Mutations in a nanobody designed against a MazF-family toxin

The target was the MazF-family toxin of a toxin-antitoxin system.

Target sequence: MADFNRYDILVGRVEYADGSGAKNRPAMVIRFDDEIIKVLRITSQYEGKSAAIQQQYFEITDWFKAGLKKPSWIDTVRYYELNKAQIKFTIIGKLSQRDIERFKIFIRERLEQ

Starting nanobody, numbered sequentially: EVKLVESGGGLVQPGGSLRLSCAASGFTISNYRMAWYRQTPGKQRDLVADIQGLDSTKYGDSVKGRFTISRDNTKNTVYLQMNSLKPEDTAVYYCTAETLLRLLTNDNYRSWGQGTQVTVSS

Backbone model:
Amino acid sequence: MADFNRYDILVGRVEYADGSGAKNRPAMVIRFDDEIIKVLRITSQYEGKSAAIQQQYFEITDWFKAGLKKPSWIDTVRYYELNKAQIKFTIIGKLSQRDIERFKIFIRERLEQ
Amino acid sequence: EVKLVESGGGLVQPGGSLRLSCAASGFTISNYRMAWYRQTPGKQRDLVADIQGLDSTKYGDSVKGRFTISRDNTKNTVYLQMNSLKPEDTAVYYCTAETLLRLLTNDNYRSWGQGTQVTVSS
Repeated sequence: MADFNRYDILVGRVEYADGSGAKNRPAMVIRFDDEIIKVLRITSQYEGKSAAIQQQYFEITDWFKAGLKKPSWIDTVRYYELNKAQIKFTIIGKLSQRDIERFKIFIRERLEQ
Repeated sequence: EVKLVESGGGLVQPGGSLRLSCAASGFTISNYRMAWYRQTPGKQRDLVADIQGLDSTKYGDSVKGRFTISRDNTKNTVYLQMNSLKPEDTAVYYCTAETLLRLLTNDNYRSWGQGTQVTVSS
């Protein structure tokens, strides 16, 4: 299945900047065009992170409805560009409408200064 | 109005160094993805380096270990320190800015500077 939408949750090989890429990890679609998908990493690893990192993690309230297996956060520290032709992925769900609205507020508050 | 102005390009011999600057106005760079792309004639623009939240950086494979992206939020400026320059680094270098909010809401999510020429030649 090659078609996807914004806020879809994917599982596939994603290369991360910290060298942890190529693992089968969940990510959320934020934008795409004919060649590139932009995604945010999703993680269940919150408690061991610094306060600065935790402030940039968005808690997914409806993680189960989104297709995730455990409480999860969207990591907004950085996003990643993935090449559509080189990625094998599975769509496992989509962020719930209330979490989409919460996410937009979260992002807006970080840019208002 | 978002505006990006690159400077610091020029002619340099192989093995030399240059520092590019990208001065931003109309926004505060601290929460933006700031990036450097480069382009040679007839080719697509390639990512050289980016800097995102908590100064998280990423580099293109051909420049790792030689180039360093950094930013000074008090001067609202992004830098690209280029060391050990090679003829293959010859290109027009562009600064870009974007945010997650604009990625989610706007087709014109990425702003581009005018570019600065770097030429590495004997």

All structures and binding effects described here, however reasonable they appear, were predicted rather than measured.

The first variant changed Leu103 to Ile in CDR3, where the leucine lay against target Lys38 and Tyr79. By the model it was more likely to bind, and it became the incumbent, the design on which further mutations were made. Isoleucine kept those contacts and added target Ile30 and Arg31, suggesting that branching nearer the backbone fitted this surface better.

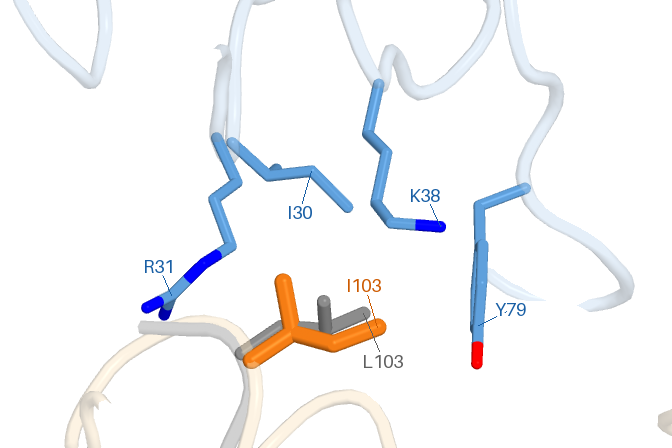
Leu103 to Ile, with the old side chain gray, the new one orange, and target Ile30, Arg31, Lys38 and Tyr79 blue. The close-ups each come from a single predicted structure, whose polar contacts are dashed; a bond that most other predictions lack is treated as absent in the text.

Leu54 to Phe was paired with Leu104 to Gln. Leu54 had touched target Ala52, Ile53 and Val77, and Leu104 target Arg6, Tyr7, Ile30 and Phe103. Predicted binding became far less likely. Phe54 added target Gln56, while Gln104 hydrogen-bonded to target Tyr7 but left Ile30. A polar amide may have suited that largely hydrophobic patch poorly, although neither mutation was tested alone.

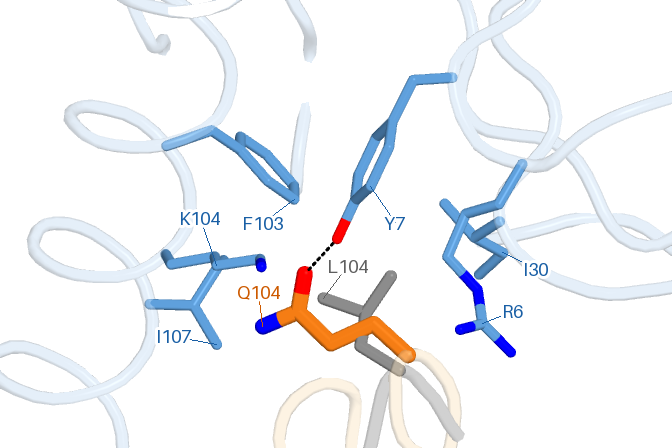
Leu104 to Gln beside target Tyr7, Ile30 and Phe103.

The next variant combined Ile103 to Ala, Leu104 to Phe and Asn106 to Asp. The first two residues shared target Ile30, and the backbone of the third bonded to target Arg31. The model found it far less likely to bind. Phe104 and Asp106 preserved their predecessors' contacts, but Ala103 lost all side-chain packing, making that truncation the likeliest cause.

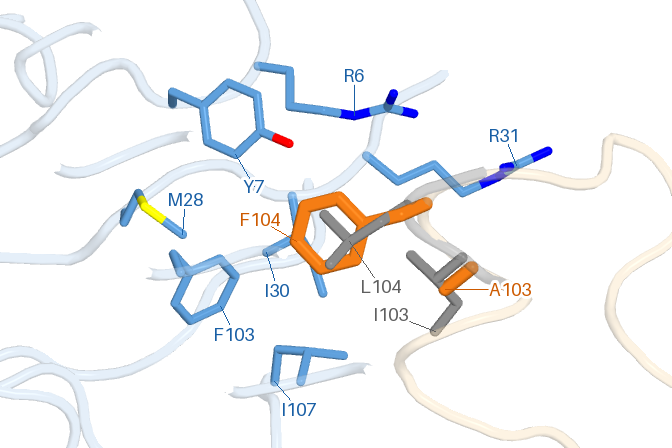
Ile103 to Ala and Leu104 to Phe near target Tyr7, Ile30 and Arg31.

Leu101 to Trp enlarged a residue resting on helical target residues Ile107, Arg108 and Leu111. The modelled likelihood of binding hardly moved, and the incumbent stayed. Tryptophan also reached target Lys104, a gain perhaps offset by packing lost elsewhere.

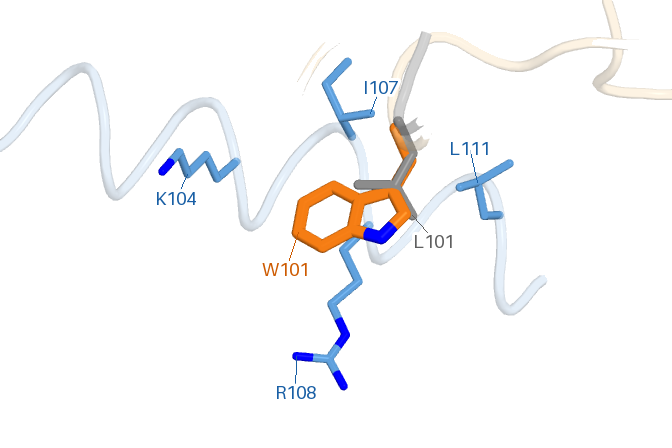
Leu101 to Trp with target Lys104, Ile107, Arg108 and Leu111.

Arg33 to Glu, Asp50 to Phe and Ile103 to Val came together. Arg33 and Ile103 had both touched target Tyr79, and Asp50 had formed a salt bridge with target Arg78. This variant was far less likely to bind, by the model. It could not be placed reliably on the target, so removal of the salt bridge was only one possible explanation.

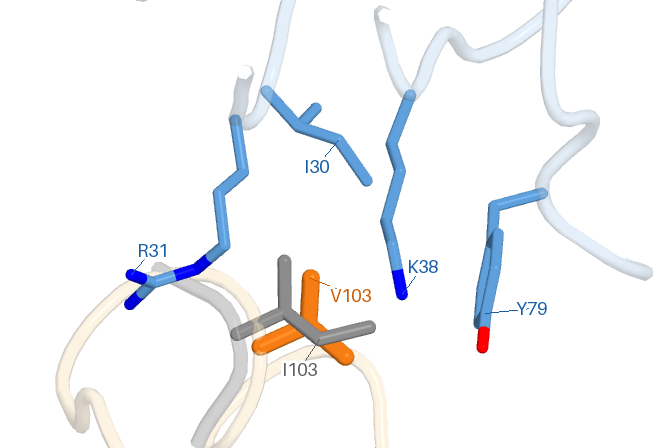
Ile103 to Val with target Ile30, Arg31, Lys38 and Tyr79.

Leu101 to Trp was then joined by Ile103 to Ala and Leu104 to Phe, altering CDR3 contacts around target Ile107 and Ile30. The computed chance of binding fell sharply. Both aromatic residues retained the leucines' partners, whereas Ala103 kept only a backbone hydrogen bond to target Arg31, again suggesting that alanine was too small.

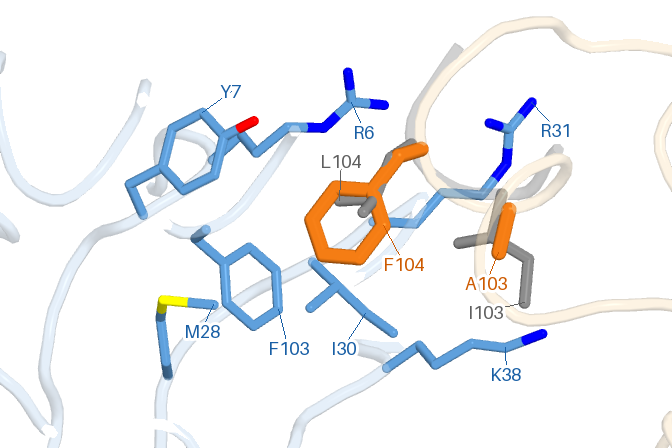
Ile103 to Ala and Leu104 to Phe near target Ile30, Arg31 and Lys38.

Another variant carried Asn31 to Asp and Arg110 to Asn. Binder Asn31 had bonded to the backbone of target Arg110 and touched Leu111; the binder's own Arg110 had paired with target Glu81, close to Lys38. Binding was predicted to be much less likely. Asp31 only grazed target Leu111, and Asn110 made no lasting contact. The lost polar interactions probably outweighed any relief of repulsion from target Lys38.

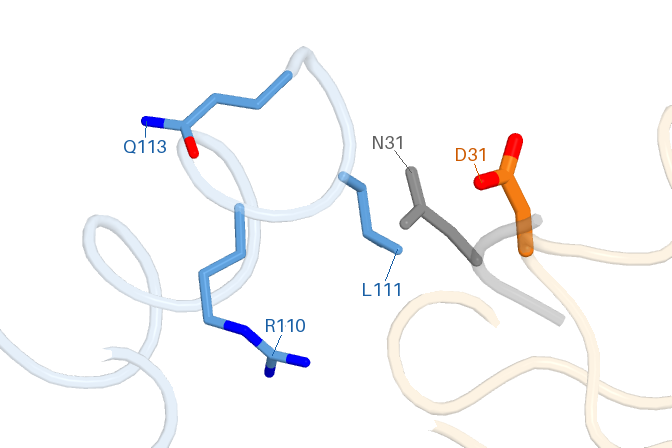
Asn31 to Asp beside target Arg110, Leu111 and Gln113.

Gln52 to Val altered a CDR2 residue that leaned on target Arg78 and hydrogen-bonded to the backbone of Tyr79. The model rated it less likely to bind. Valine still touched Arg78 but could not supply that bond, and binder Gly53 and Leu54 also lost contacts. The glutamine therefore appeared to hold the loop in place.

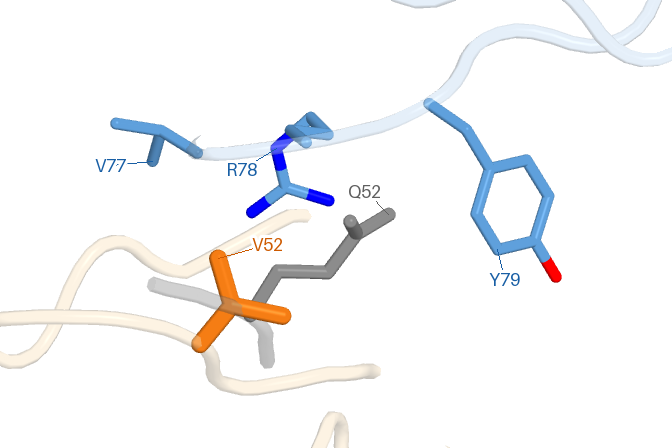
Gln52 to Val beside target Val77, Arg78 and Tyr79.

Gln52 to Met, Gly53 to Gln and Glu98 to Tyr followed. Gln52 and Glu98 had hydrogen-bonded to target Tyr79, Glu98 had also paired with target Lys38, and Gly53 had bonded backbone to backbone with target Val77. The result was far less likely to bind in the model. No dependable arrangement emerged to explain this, though two polar anchors had been removed.

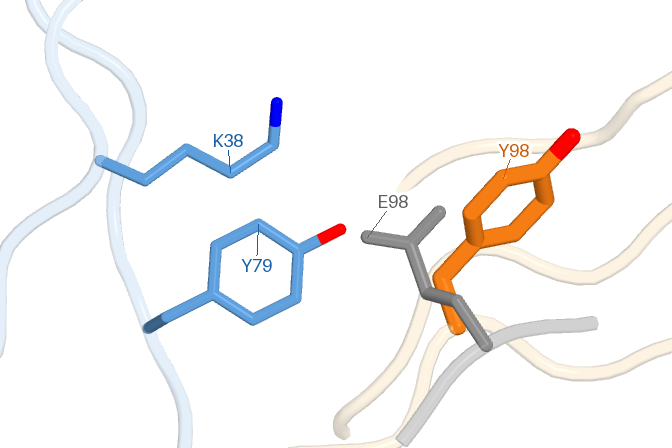
Glu98 to Tyr with target Lys38 and Tyr79.

Ser30 to Leu, at a position without stable target contact, accompanied Asp50 to Tyr, which replaced the partner of target Arg78. The predicted likelihood of binding declined. Leu30 remained unengaged, Tyr50 merely brushed target Glu81, and CDR2 lost backbone bonds to target Val77 and Arg78. Losing the salt bridge plausibly loosened the loop.

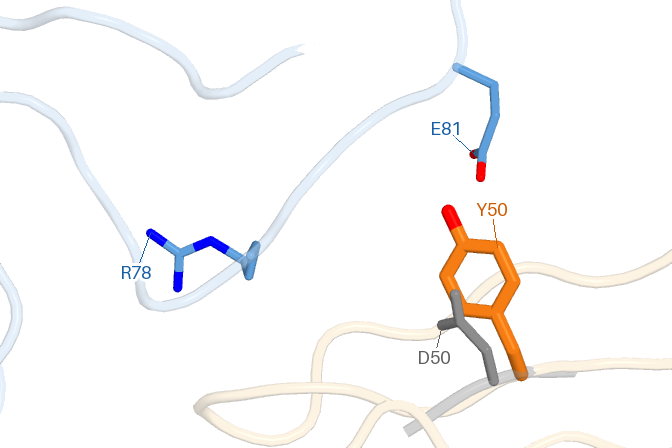
Asp50 to Tyr with target Arg78 and Glu81.

Gln52 to Tyr and Arg110 to Phe put aromatic rings in place of binder residues bonded to target Tyr79 and Glu81, respectively. By the model, binding was far less likely. The complex was too uncertain for contacts to be read, but the rings presumably could not reproduce those polar interactions.

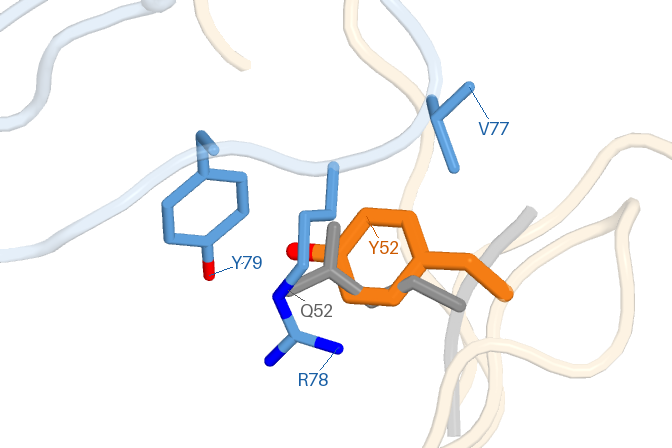
Gln52 to Tyr with target Val77, Arg78 and Tyr79.

Arg33 to Phe and Gly53 to Asn changed residues that met target Tyr79 and the backbone of Val77, respectively. This variant was computed to be more likely to bind and became the incumbent. Phe33 stayed against Tyr79. Asn53 kept the backbone bond, packed against target Gln56 and Val77, and hydrogen-bonded to Gln56 and the Thr76 backbone. This network may have helped, as may removing a positive charge near target Arg78; the contributions were not separated.

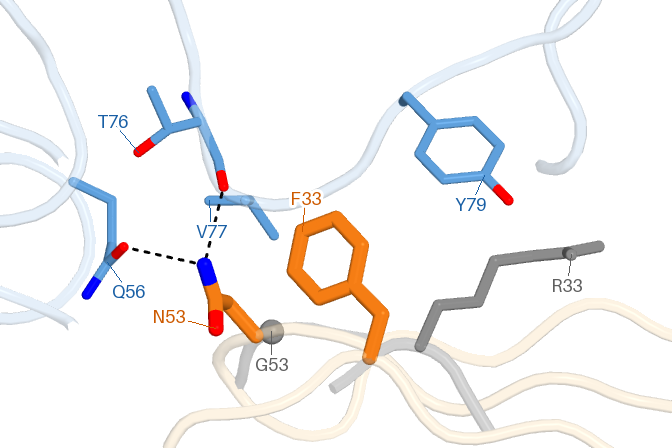
Arg33 to Phe and Gly53 to Asn with target Gln56, Thr76, Val77 and Tyr79.

Thr99 to Asn and Leu104 to Met came next. Thr99 had touched target Leu111, and Leu104 target Tyr7, Ile30 and Phe103. The model judged the variant about as likely to bind as the incumbent, which was retained. Asn99 kept Leu111, and Met104 kept Ile30 and Phe103, suggesting that another flexible hydrophobic side chain was tolerated there.

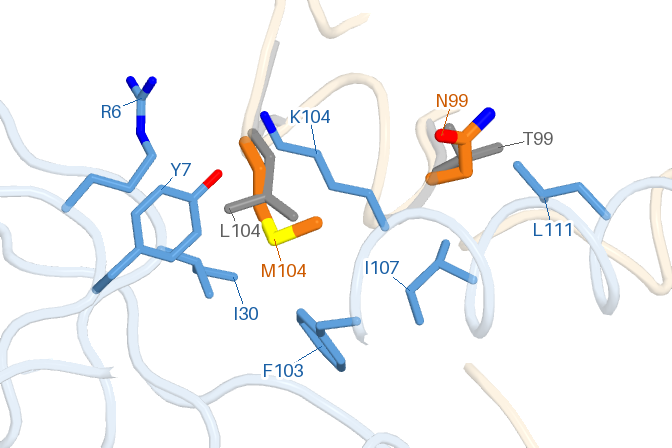
Thr99 to Asn and Leu104 to Met with target Ile30, Phe103 and Leu111.

Lys58 to Asn, Leu101 to Trp and Arg102 to Leu were combined. Lys58 and Arg102 had only skimmed target Arg78 and Arg31, respectively, while Leu101 lay on target Ile107 and Arg108. Predicted binding was essentially unchanged, and the variant was set aside. Asn58 and Leu102 stayed peripheral, and Trp101 added target Lys104 and Leu111, so extra contact did not by itself appear sufficient.

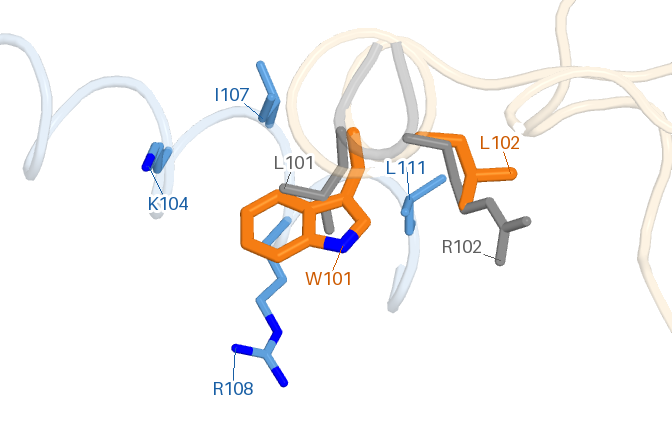
Leu101 to Trp and Arg102 to Leu with target Lys104, Ile107, Arg108 and Leu111.

Leu101 to Trp, Ile103 to Ala and Leu104 to Phe were repeated on the newer incumbent, where the replaced residues still covered target Ile107 and Ile30. The variant was less likely to bind, by the model. Trp101 broadened its contacts and Phe104 reached target Met28 and Ile107, but these gains apparently failed to compensate for the packing lost with Ala103.

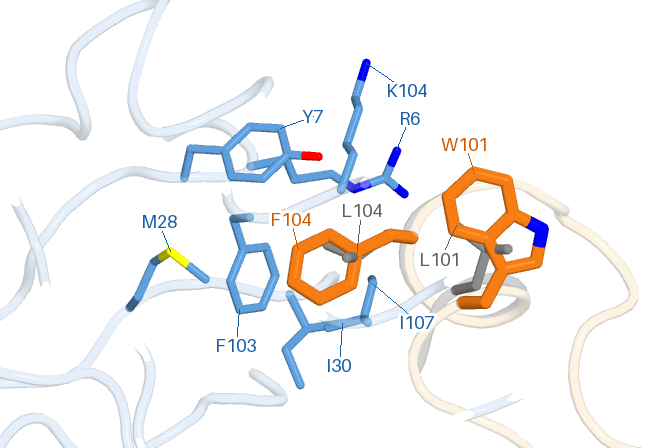
Leu101 to Trp and Leu104 to Phe with target Met28, Ile30, Phe103 and Ile107.

Thr99 to Asn and Leu101 to Trp were combined with Thr105 to Phe. Thr99 had touched target Leu111, Leu101 target Ile107 and Arg108, and Thr105 nothing consistently. The model found this variant more likely to bind, and it became the incumbent. Asn99 kept Leu111, Trp101 spanned target Lys104 to Leu111, and Phe105 settled against target Arg6 and Lys104. Because the other two mutations had appeared in neutral variants, the new ring lying along these long side chains was the likeliest contributor, although it was never tested alone.

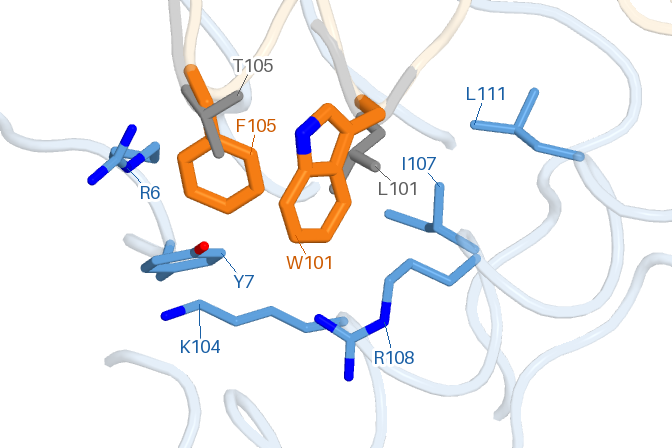
Leu101 to Trp and Thr105 to Phe with target Arg6, Lys104, Ile107 and Leu111.

That variant was the best overall and, by the model, far more likely to bind than the starting nanobody. It carried Arg33 to Phe, Gly53 to Asn, Thr99 to Asn, Leu101 to Trp, Leu103 to Ile and Thr105 to Phe, and its interface was predicted with confidence.

Final sequence: EVKLVESGGGLVQPGGSLRLSCAASGFTISNYFMAWYRQTPGKQRDLVADIQNLDSTKYGDSVKGRFTISRDNTKNTVYLQMNSLKPEDTAVYYCTAENLWRILFNDNYRSWGQGTQVTVSS

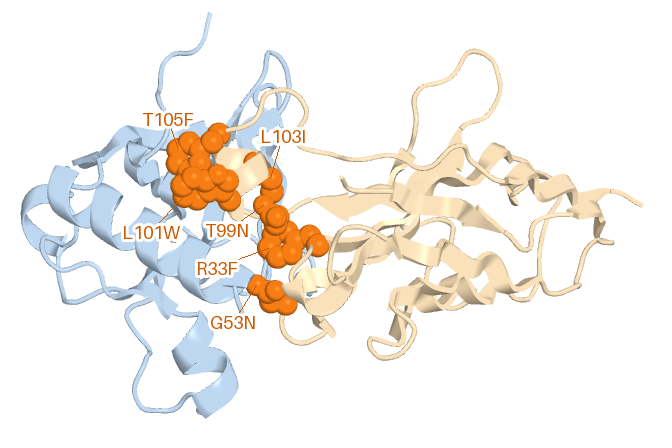
The final complex, with the target pale blue, the binder pale orange and side chains differing from the start as orange spheres.

The predictions favored a polar CDR2 grip on target residues Thr76 to Tyr79: an acid at binder position 50 facing target Arg78, and hydrogen-bonding amides at 52 and 53, accompanied by Phe33 from CDR1. In CDR3 they favored hydrophobic coverage, with isoleucine at 103, leucine or methionine at 104, leucine or tryptophan at 101, and probably an aromatic ring at 105. Valine at 52 was disfavored on its own. So were combinations that shortened binder Ile103 to alanine, put glutamine at 104, or replaced binder Asp50, Glu98 or Arg110 with uncharged residues.